# Reading the interface of a HipA minibinder, substitution by substitution

The starting design is a 93-residue helical minibinder that meets its target, protein HipA, mainly through an extended loop and its fourth helix.

Target sequence: MNMPNELNTRSERVVEEIRAEMARQQITVDALSEQSGIPISTLRRSVKGHRPFTINELFVITRLLDTTVVKIIQRTEDRLAA

Starting binder: QSRERLIARLQELARELAAENGGAAANGSPAYDESTEDITLEEIDSLSPEEAFRQFRRLFRALSNSEFAETPEEKAELREELVRIFEFFFRPR

Structure prediction before any mutation:
Amino acid sequence: MNMPNELNTRSERVVEEIRAEMARQQITVDALSEQSGIPISTLRRSVKGHRPFTINELFVITRLLDTTVVKIIQRTEDRLAA
Amino acid sequence: QSRERLIARLQELARELAAENGGAAANGSPAYDESTEDITLEEIDSLSPEEAFRQFRRLFRALSNSEFAETPEEKAELREELVRIFEFFFRPR
């Protein structure tokens, strides 16, 4: 079975779900950077999947998106099972 | 499976830490600089079991003082999220 590298896939799938949530709410990286205090270049790299989110960043960002890390992980797991 | 055992031990650690917060709070906090160390999702994946438990303990205790949550109920939710994060990303060799 040719499975992708799950380590990268799990992190990438979480980021994809965060991007999808940003798109649903029409919230930009600029707005998240202002509200979170995360520097825009750092946050842009994380949203693009070029830099993994830290745990603190994940808690901050998901709260700004009116969701939780648990809900993001659940949606990610649901997409992996589909 | 060894992963299942490590997850069970992590859940047991969470219960022990929750009991500490409900009893007498220990002042034997670690001396390392918790405010400047932030761990990434990919770093959790690469941790040895010993380091993963150390990081979990550190983060679990820090969430009791989190500015993201003001009520005990909100703090408990953050701690449950931390367990879920480690369950999802922690893949010991």
């Amino acid at each position: 079975m040719n499975m992708p590298n799950e380590l990268n896939t799990r992190s990438e799938r979480v980021v994809e779900e965060i991007r999808a949530e940003m798109a649903r709410q029409q919230i930009t990286v600029d707005a998240l950077s202002e509200q979170s205090g995360i520097p825009i270049s750092t946050l842009r790299r994380s949203v693009k999947g070029h830099r993994p989110f830290t745990i603190n960043e994940l808690f901050v960002i998901t709260r700004l998106l009116d969701t939780t890390v648990v809900k993001i992980i659940q949606r990610t797991e649901d997409r992996l099972a589909a | 499976q060894s992963r299942e055992r490590l997850i069970a031990r992590l859940q047991e650690l969470a219960r022990e830490l929750a009991a500490e917060n409900g009893g007498a709070a220990a002042n034997g906090s670690p001396a390392y600089d918790e405010s400047t160390e932030d761990i990434t999702l990919e770093e959790i994946d690469s941790l040895s079991p010993e380091e993963a438990f150390r990081q979990f303990r550190r983060l679990f205790r820090a969430l009791s003082n989190s500015e993201f949550a003001e009520t005990p109920e909100e703090k408990a939710e953050l701690r449950e999220e931390l367990v879920r994060i480690f369950e999802f990303f922690f893949r010991p060799r």

The binder's loop and the start of helix 2 run along HipA's Pro52 to Asn56, forming backbone hydrogen bonds. Binder residues Leu63, Phe68 and Leu78 gather around HipA's Phe59. Helix 4 lies across the target's Val70 and Ile73 and reaches its Arg10.

Every structure, gain, loss and tie here is computed rather than measured. Below, residues belong to the binder unless attributed to the target.

## Leucine 41 to phenylalanine, isoleucine 44 to valine

The predicted effect of this pair on affinity is detrimental. Phe41 keeps the backbone bond to HipA's Phe53 and reaches beyond its Leu58 to residues including Arg10, Val14 and Ile73, while Val44 only grazes the target's Ile55. Either a crowded ring or the shortened side chain could be responsible.

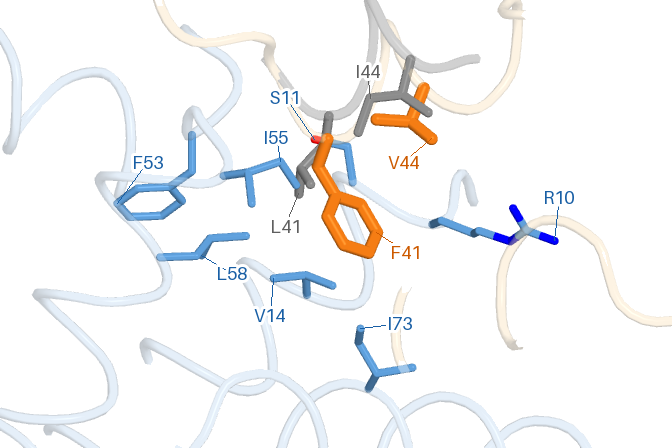
Leucine 41 to phenylalanine and isoleucine 44 to valine, with old side chains gray, new ones orange, and target residues including Val14, Ile55 and Leu58 blue. In every panel, a dashed line is a polar contact in that particular model; only those that persist from model to model count as bonds in the text.

## Phenylalanine 86 to asparagine, phenylalanine 89 to tyrosine

With both substitutions applied, binding is expected to weaken sharply. Phe86 originally brushes HipA's Ile55, and Phe89 rests against its Arg10, Ser11 and Val14. The variant cannot be placed reliably on the target, possibly because polar groups disturb this hydrophobic face of helix 4.

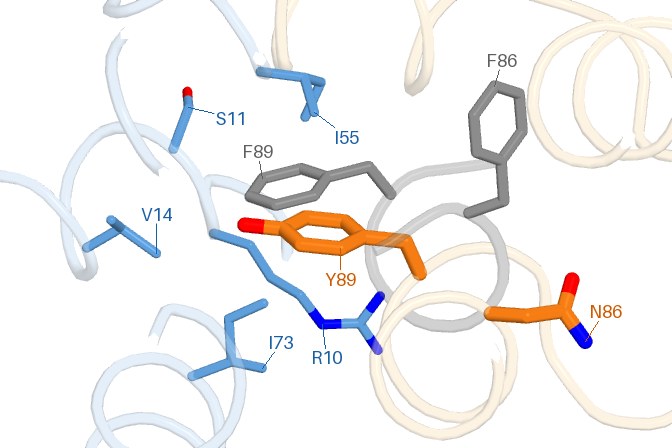
Phenylalanine 86 to asparagine and phenylalanine 89 to tyrosine, with HipA's Arg10, Val14 and Ile55.

## Leucine 41 to asparagine, phenylalanine 68 to methionine, glutamate 81 to lysine

Modelled binding moves steeply downward from the current lead, and no dependable pose emerges. Three contact sites change together: Leu41 against HipA's Leu58, Phe68 against its Phe59 and Val60, and Glu81 paired with its Arg63. Lost hydrophobic packing and charge reversal are both plausible causes.

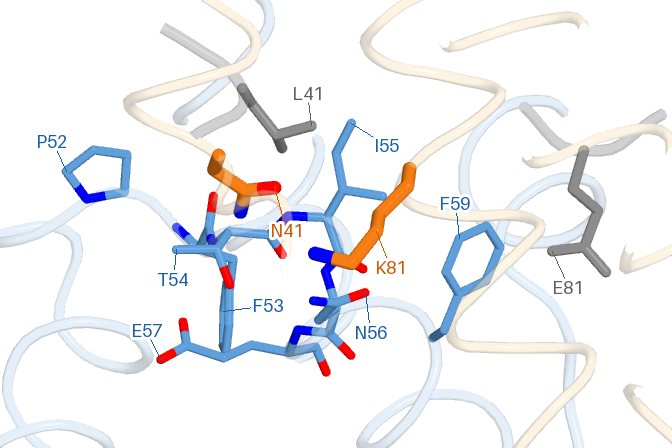
Leucine 41 to asparagine and glutamate 81 to lysine, overlaid on the earlier pose, with HipA's Phe53, Ile55 and Phe59.

## Aspartate 38 to serine, leucine 78 to valine, phenylalanine 89 to isoleucine

Think of this trio as neutral for predicted binding, so it is not kept. Ser38 loses aspartate's hydrogen bond to HipA's Thr54, Val78 still meets its Phe59, and Ile89 retains its Arg10 but leaves Ser11 and Val14. The contacts do not explain why these losses are tolerated.

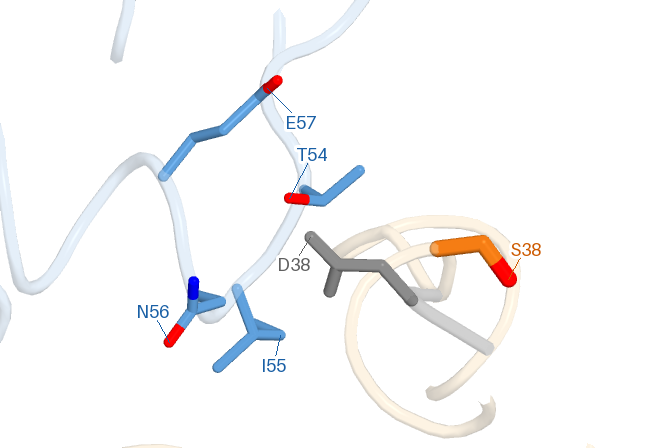
Aspartate 38 to serine, with HipA's Thr54 and Asn56.

## Isoleucine 39 to phenylalanine, leucine 63 to arginine, leucine 78 to valine

This variant is predicted to bind less avidly than the current lead. Phe39 and Val78 preserve the contacts with HipA's Ile55 and Phe59, respectively, but Arg63 gives up leucine's hold on that same Phe59. Putting a charge in a hydrophobic cluster is a likely cost, though it is not tested alone.

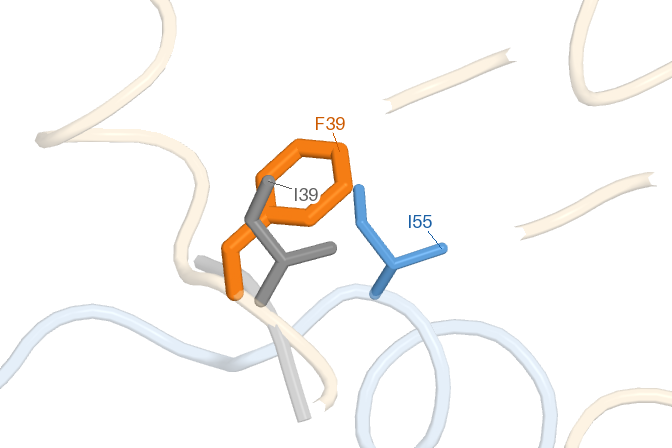
Isoleucine 39 to phenylalanine, with HipA's Ile55.

## Threonine 40 to phenylalanine

The phenylalanine variant binds about as well in the model and is set aside. Like threonine, the ring lies against HipA's Pro52 and Thr54, and it also reaches the target's Arg51. Covering more of this loop apparently adds little.

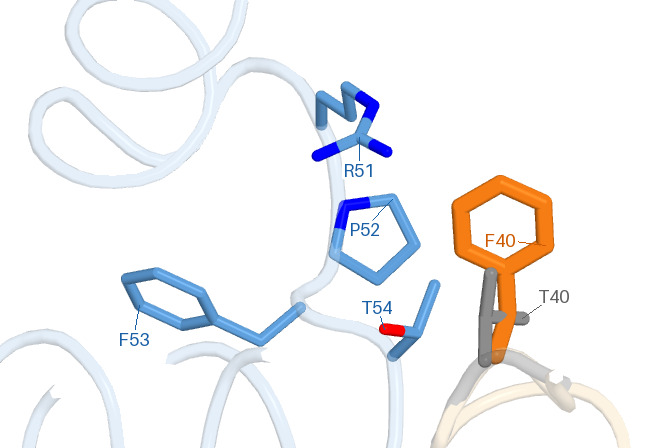
Threonine 40 to phenylalanine, with HipA's Arg51, Pro52 and Thr54.

## Aspartate 45 to asparagine

No effect on affinity is expected from this substitution. Asp45 has no stable partner in the current lead, while Asn45 touches HipA's Leu7. That contact seems too peripheral to matter, and aspartate stays.

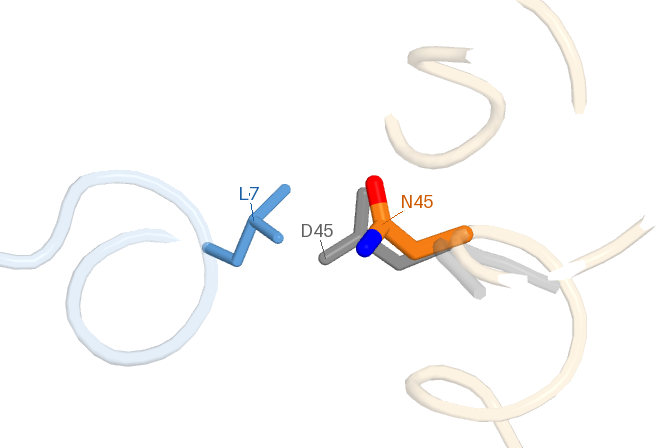
Aspartate 45 to asparagine, with HipA's Leu7.

## Glutamate 81 to arginine

When arginine goes in, the hold on the target is predicted to weaken. Glu81 forms a salt bridge with HipA's Arg63 and a hydrogen bond to the backbone of its Val69. Arg81 lies against the target's Phe59, Thr68 and Val70 but makes neither bond. An arginine side chain cannot accept a backbone hydrogen bond, which may be the problem.

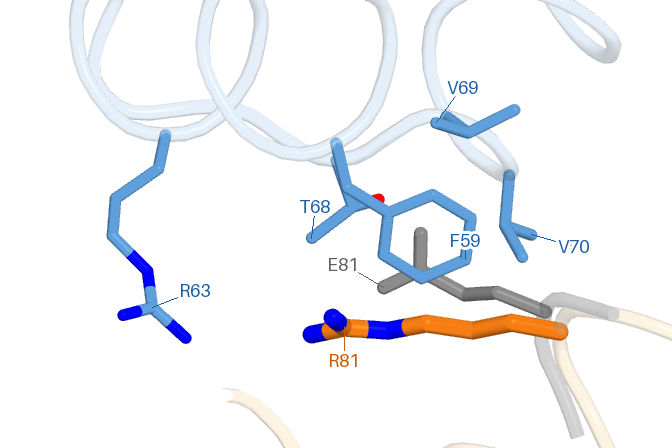
Glutamate 81 to arginine, with HipA's Phe59, Arg63 and Val69.

## Leucine 41 to arginine

Per the model, binding moves downward. Arg41 keeps the backbone bond to HipA's Phe53 and the contact with its Leu58, and adds a hydrogen bond to the backbone of its Ser11. That bond probably cannot repay the cost of bringing a charge into largely hydrophobic surroundings.

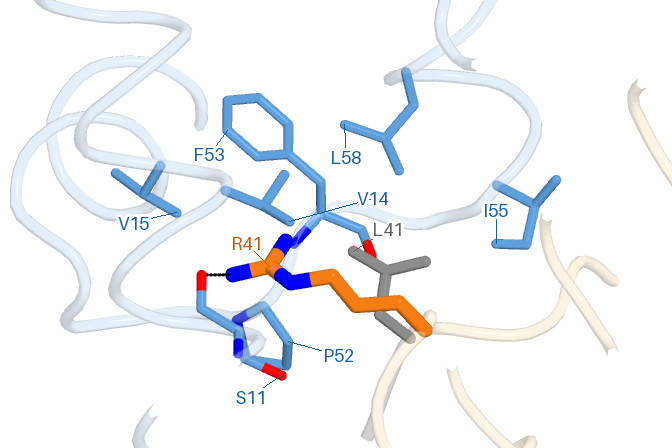
Leucine 41 to arginine, with HipA's Ser11, Phe53 and Leu58.

## Glutamate 81 to glutamine

Think of glutamine as a predicted upgrade to binding, and this variant becomes the current lead. Gln81 loses the salt bridge to HipA's Arg63 but keeps the bond to its Val69 backbone, stays against its Phe59 and Val70, and gains its Thr68. Taken with the arginine result, this suggests that the hydrogen bond matters more than the charge. A neutral amide is also cheaper to take out of water than a carboxylate.

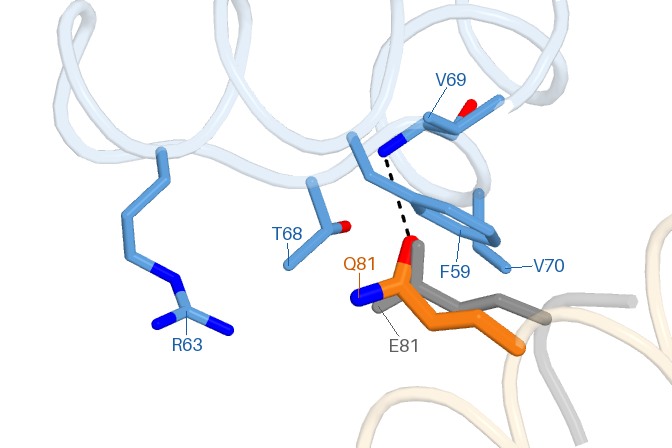
Glutamate 81 to glutamine, with HipA's Arg63, Thr68 and Val69.

## Alanine 31 to leucine, leucine 47 to methionine

This variant is expected to bind about as avidly as the current lead, and is not carried forward. Unlike alanine, Leu31 reaches HipA's Ile55, Asn56 and Phe59, while position 47 stays off the interface. The added contacts bring no evident benefit.

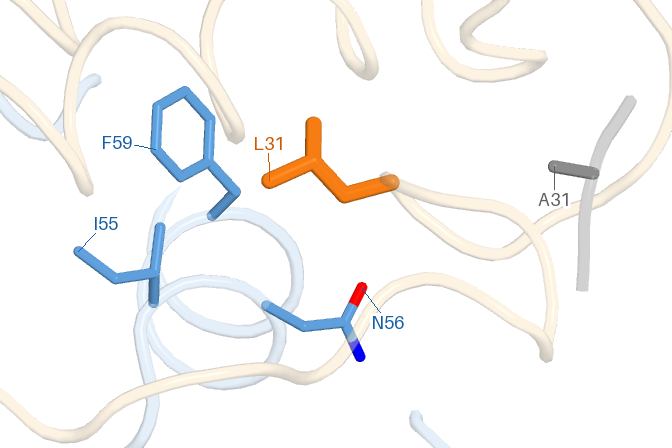
Alanine 31 to leucine, with the old binder overlaid on the new pose, beside HipA's Ile55, Asn56 and Phe59.

## Alanine 31 to leucine

With this substitution alone, the modelled variant binds worse. Leu31 now meets only HipA's Val60. Among other shifts, Leu41 leaves the target's Val14 and Gln81 leaves its Thr68. Landing in a different place suggests that Leu31 has no well-defined pocket.

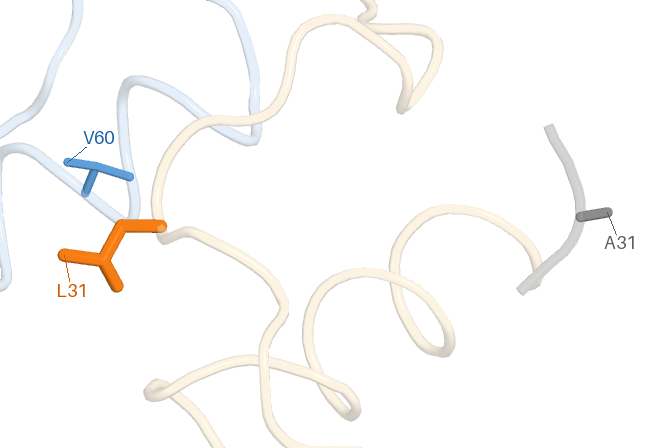
Alanine 31 to leucine, with the old binder overlaid on the new pose, beside HipA's Val60.

## Isoleucine 39 to valine, phenylalanine 89 to isoleucine, proline 92 to serine

The computed effect on affinity is beneficial, and all three join Gln81 in the current lead. Val39 preserves the backbone bond to HipA's Ile55. Ile89 only skims the target's Arg10, where phenylalanine rested, but Ser92 hydrogen-bonds to that arginine, whereas proline had no partner. The new bond may help, although the credit cannot be divided.

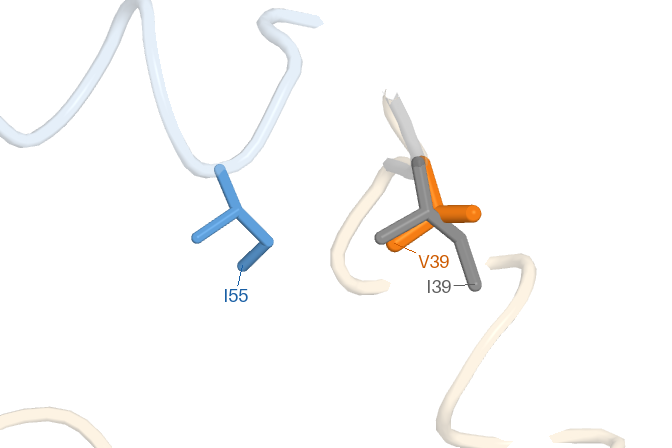
Isoleucine 39 to valine, with HipA's Ile55.

## Valine 39 to alanine, phenylalanine 88 to isoleucine

With this pair applied, binding is predicted to strengthen, and both are kept. Ala39 holds the backbone bond to HipA's Ile55, and Ile88 stays on its Ile73 and Glu77 while releasing Gln74. Elsewhere, Glu37 gains a backbone hydrogen bond to the target's Asn56, and Leu41 regains its Val14. Smaller side chains may let the binder settle more closely.

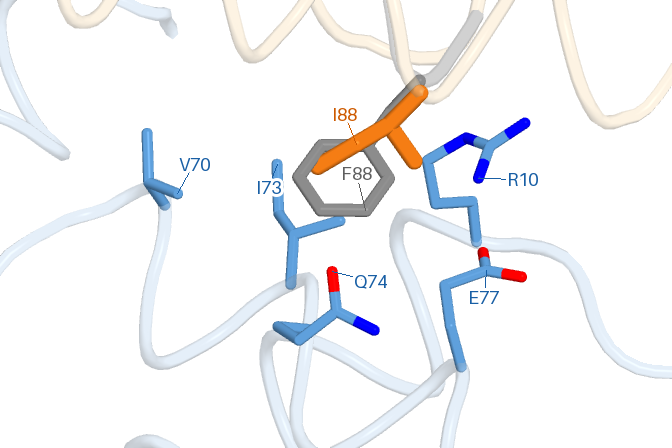
Phenylalanine 88 to isoleucine, with HipA's Ile73, Gln74 and Glu77.

## Arginine 15 to alanine, alanine 31 to leucine

Computed binding falls relative to the current lead. Neither position touches the target consistently, before or after. However, Glu37 loses its bond to HipA's Asn56 and Asp38 its bond to the target's Ile55 backbone, hinting at an indirect disturbance of the loop.

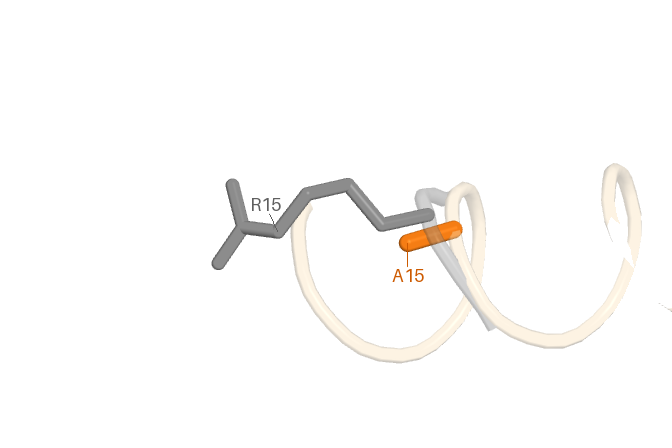
Arginine 15 to alanine, with no target residue close enough to draw.

## Glutamine 81 to isoleucine, arginine 84 to phenylalanine

Think of this pair as a large predicted downgrade, leaving no trustworthy pose. Isoleucine cannot reproduce Gln81's hydrogen bond to HipA's Val69, and phenylalanine puts a rigid ring where flexible Arg84 lay on the target's Val70. Losing the bond fits the earlier results at position 81, but either substitution could contribute.

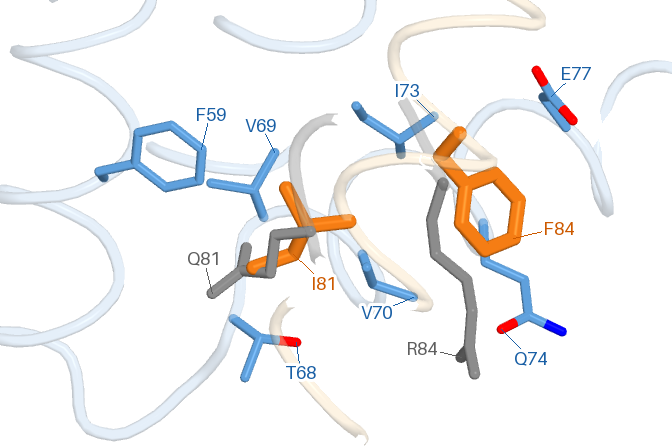
Glutamine 81 to isoleucine and arginine 84 to phenylalanine, with HipA's Phe59, Val69 and Val70.

## Serine 2 to threonine, alanine 31 to leucine, aspartate 45 to glutamate

This binder is expected to bind less avidly than the current lead. Position 2 remains off the interface, Leu31 touches HipA's Val60, and Glu45 keeps the salt bridge that Asp45 now makes with its Arg10. Glu37 and Asp38 both lose hydrogen bonds to the target's Asn56, so the loop may again be paying the price.

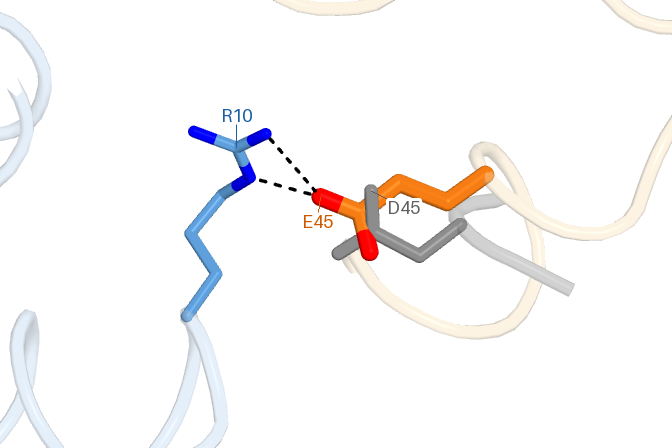
Aspartate 45 to glutamate, with HipA's Arg10.

## Alanine 31 to leucine, alanine 39 to valine, leucine 78 to valine

This variant is predicted to bind worse. Leu31 finds no lasting partner, Val39 keeps the backbone bond to HipA's Ile55, and Val78 stays on its Phe59. Glu37 loses the target's Asn56 and Leu41 its Val14, undoing the contacts that arrived with Ala39 and Ile88. No single substitution can be blamed.

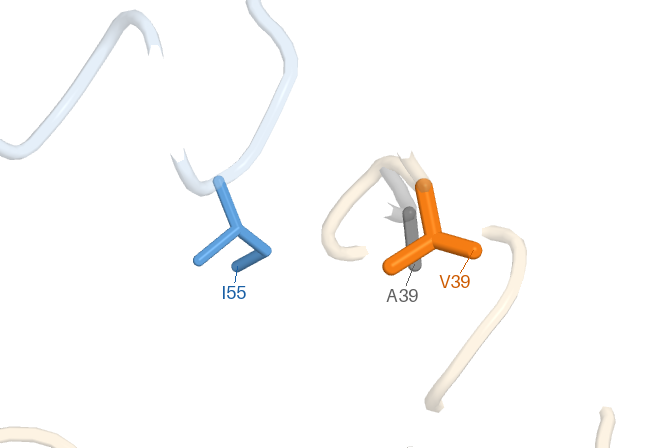
Alanine 39 to valine, with HipA's Ile55.

## The best design and what HipA wants

The best design is the variant that introduces valine 39 to alanine and phenylalanine 88 to isoleucine. It differs from the start at Ala39, Gln81, Ile88, Ile89 and Ser92, and is predicted to bind far better, with a confidently modelled interface.

Final binder: QSRERLIARLQELARELAAENGGAAANGSPAYDESTEDATLEEIDSLSPEEAFRQFRRLFRALSNSEFAETPEEKAELREQLVRIFEIIFRSR

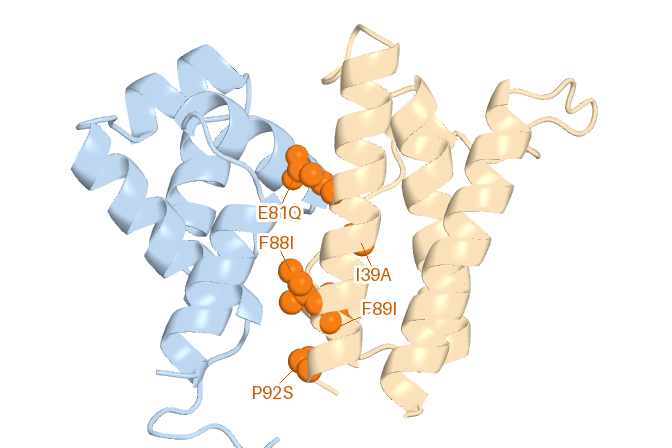
The final complex, with HipA pale blue, the binder pale orange, and side chains that differ from the start as orange spheres.

The predictions favor a hydrophobic interface held in register by hydrogen bonds. Leu63, Phe68, Leu78 and Ile85 surround HipA's Phe59, while Leu41 sits among its Val14, Ile55, Leu58 and Ile73. At position 81, the clearest single lesson, they favor a neutral amide that bonds to the target's Val69 backbone.

In the loop, Asp38 bonds to HipA's Thr54 and Asn56, and position 39 works through its backbone, so alanine suffices. Isoleucines at 88 and 89 and a serine at 92 that reaches the target's Arg10 are also favored, though only tested in combinations.

The predictions argue against arginine at 41 or 81 and against leucine at 31, which never accompanies a gain. More tentatively, they discourage polar replacements at 63, 86 and 89. Extra bulk at 31, 40 or 41 can add contacts without improving modelled binding, so judge a side chain by its fit and by the hydrogen bonds it preserves.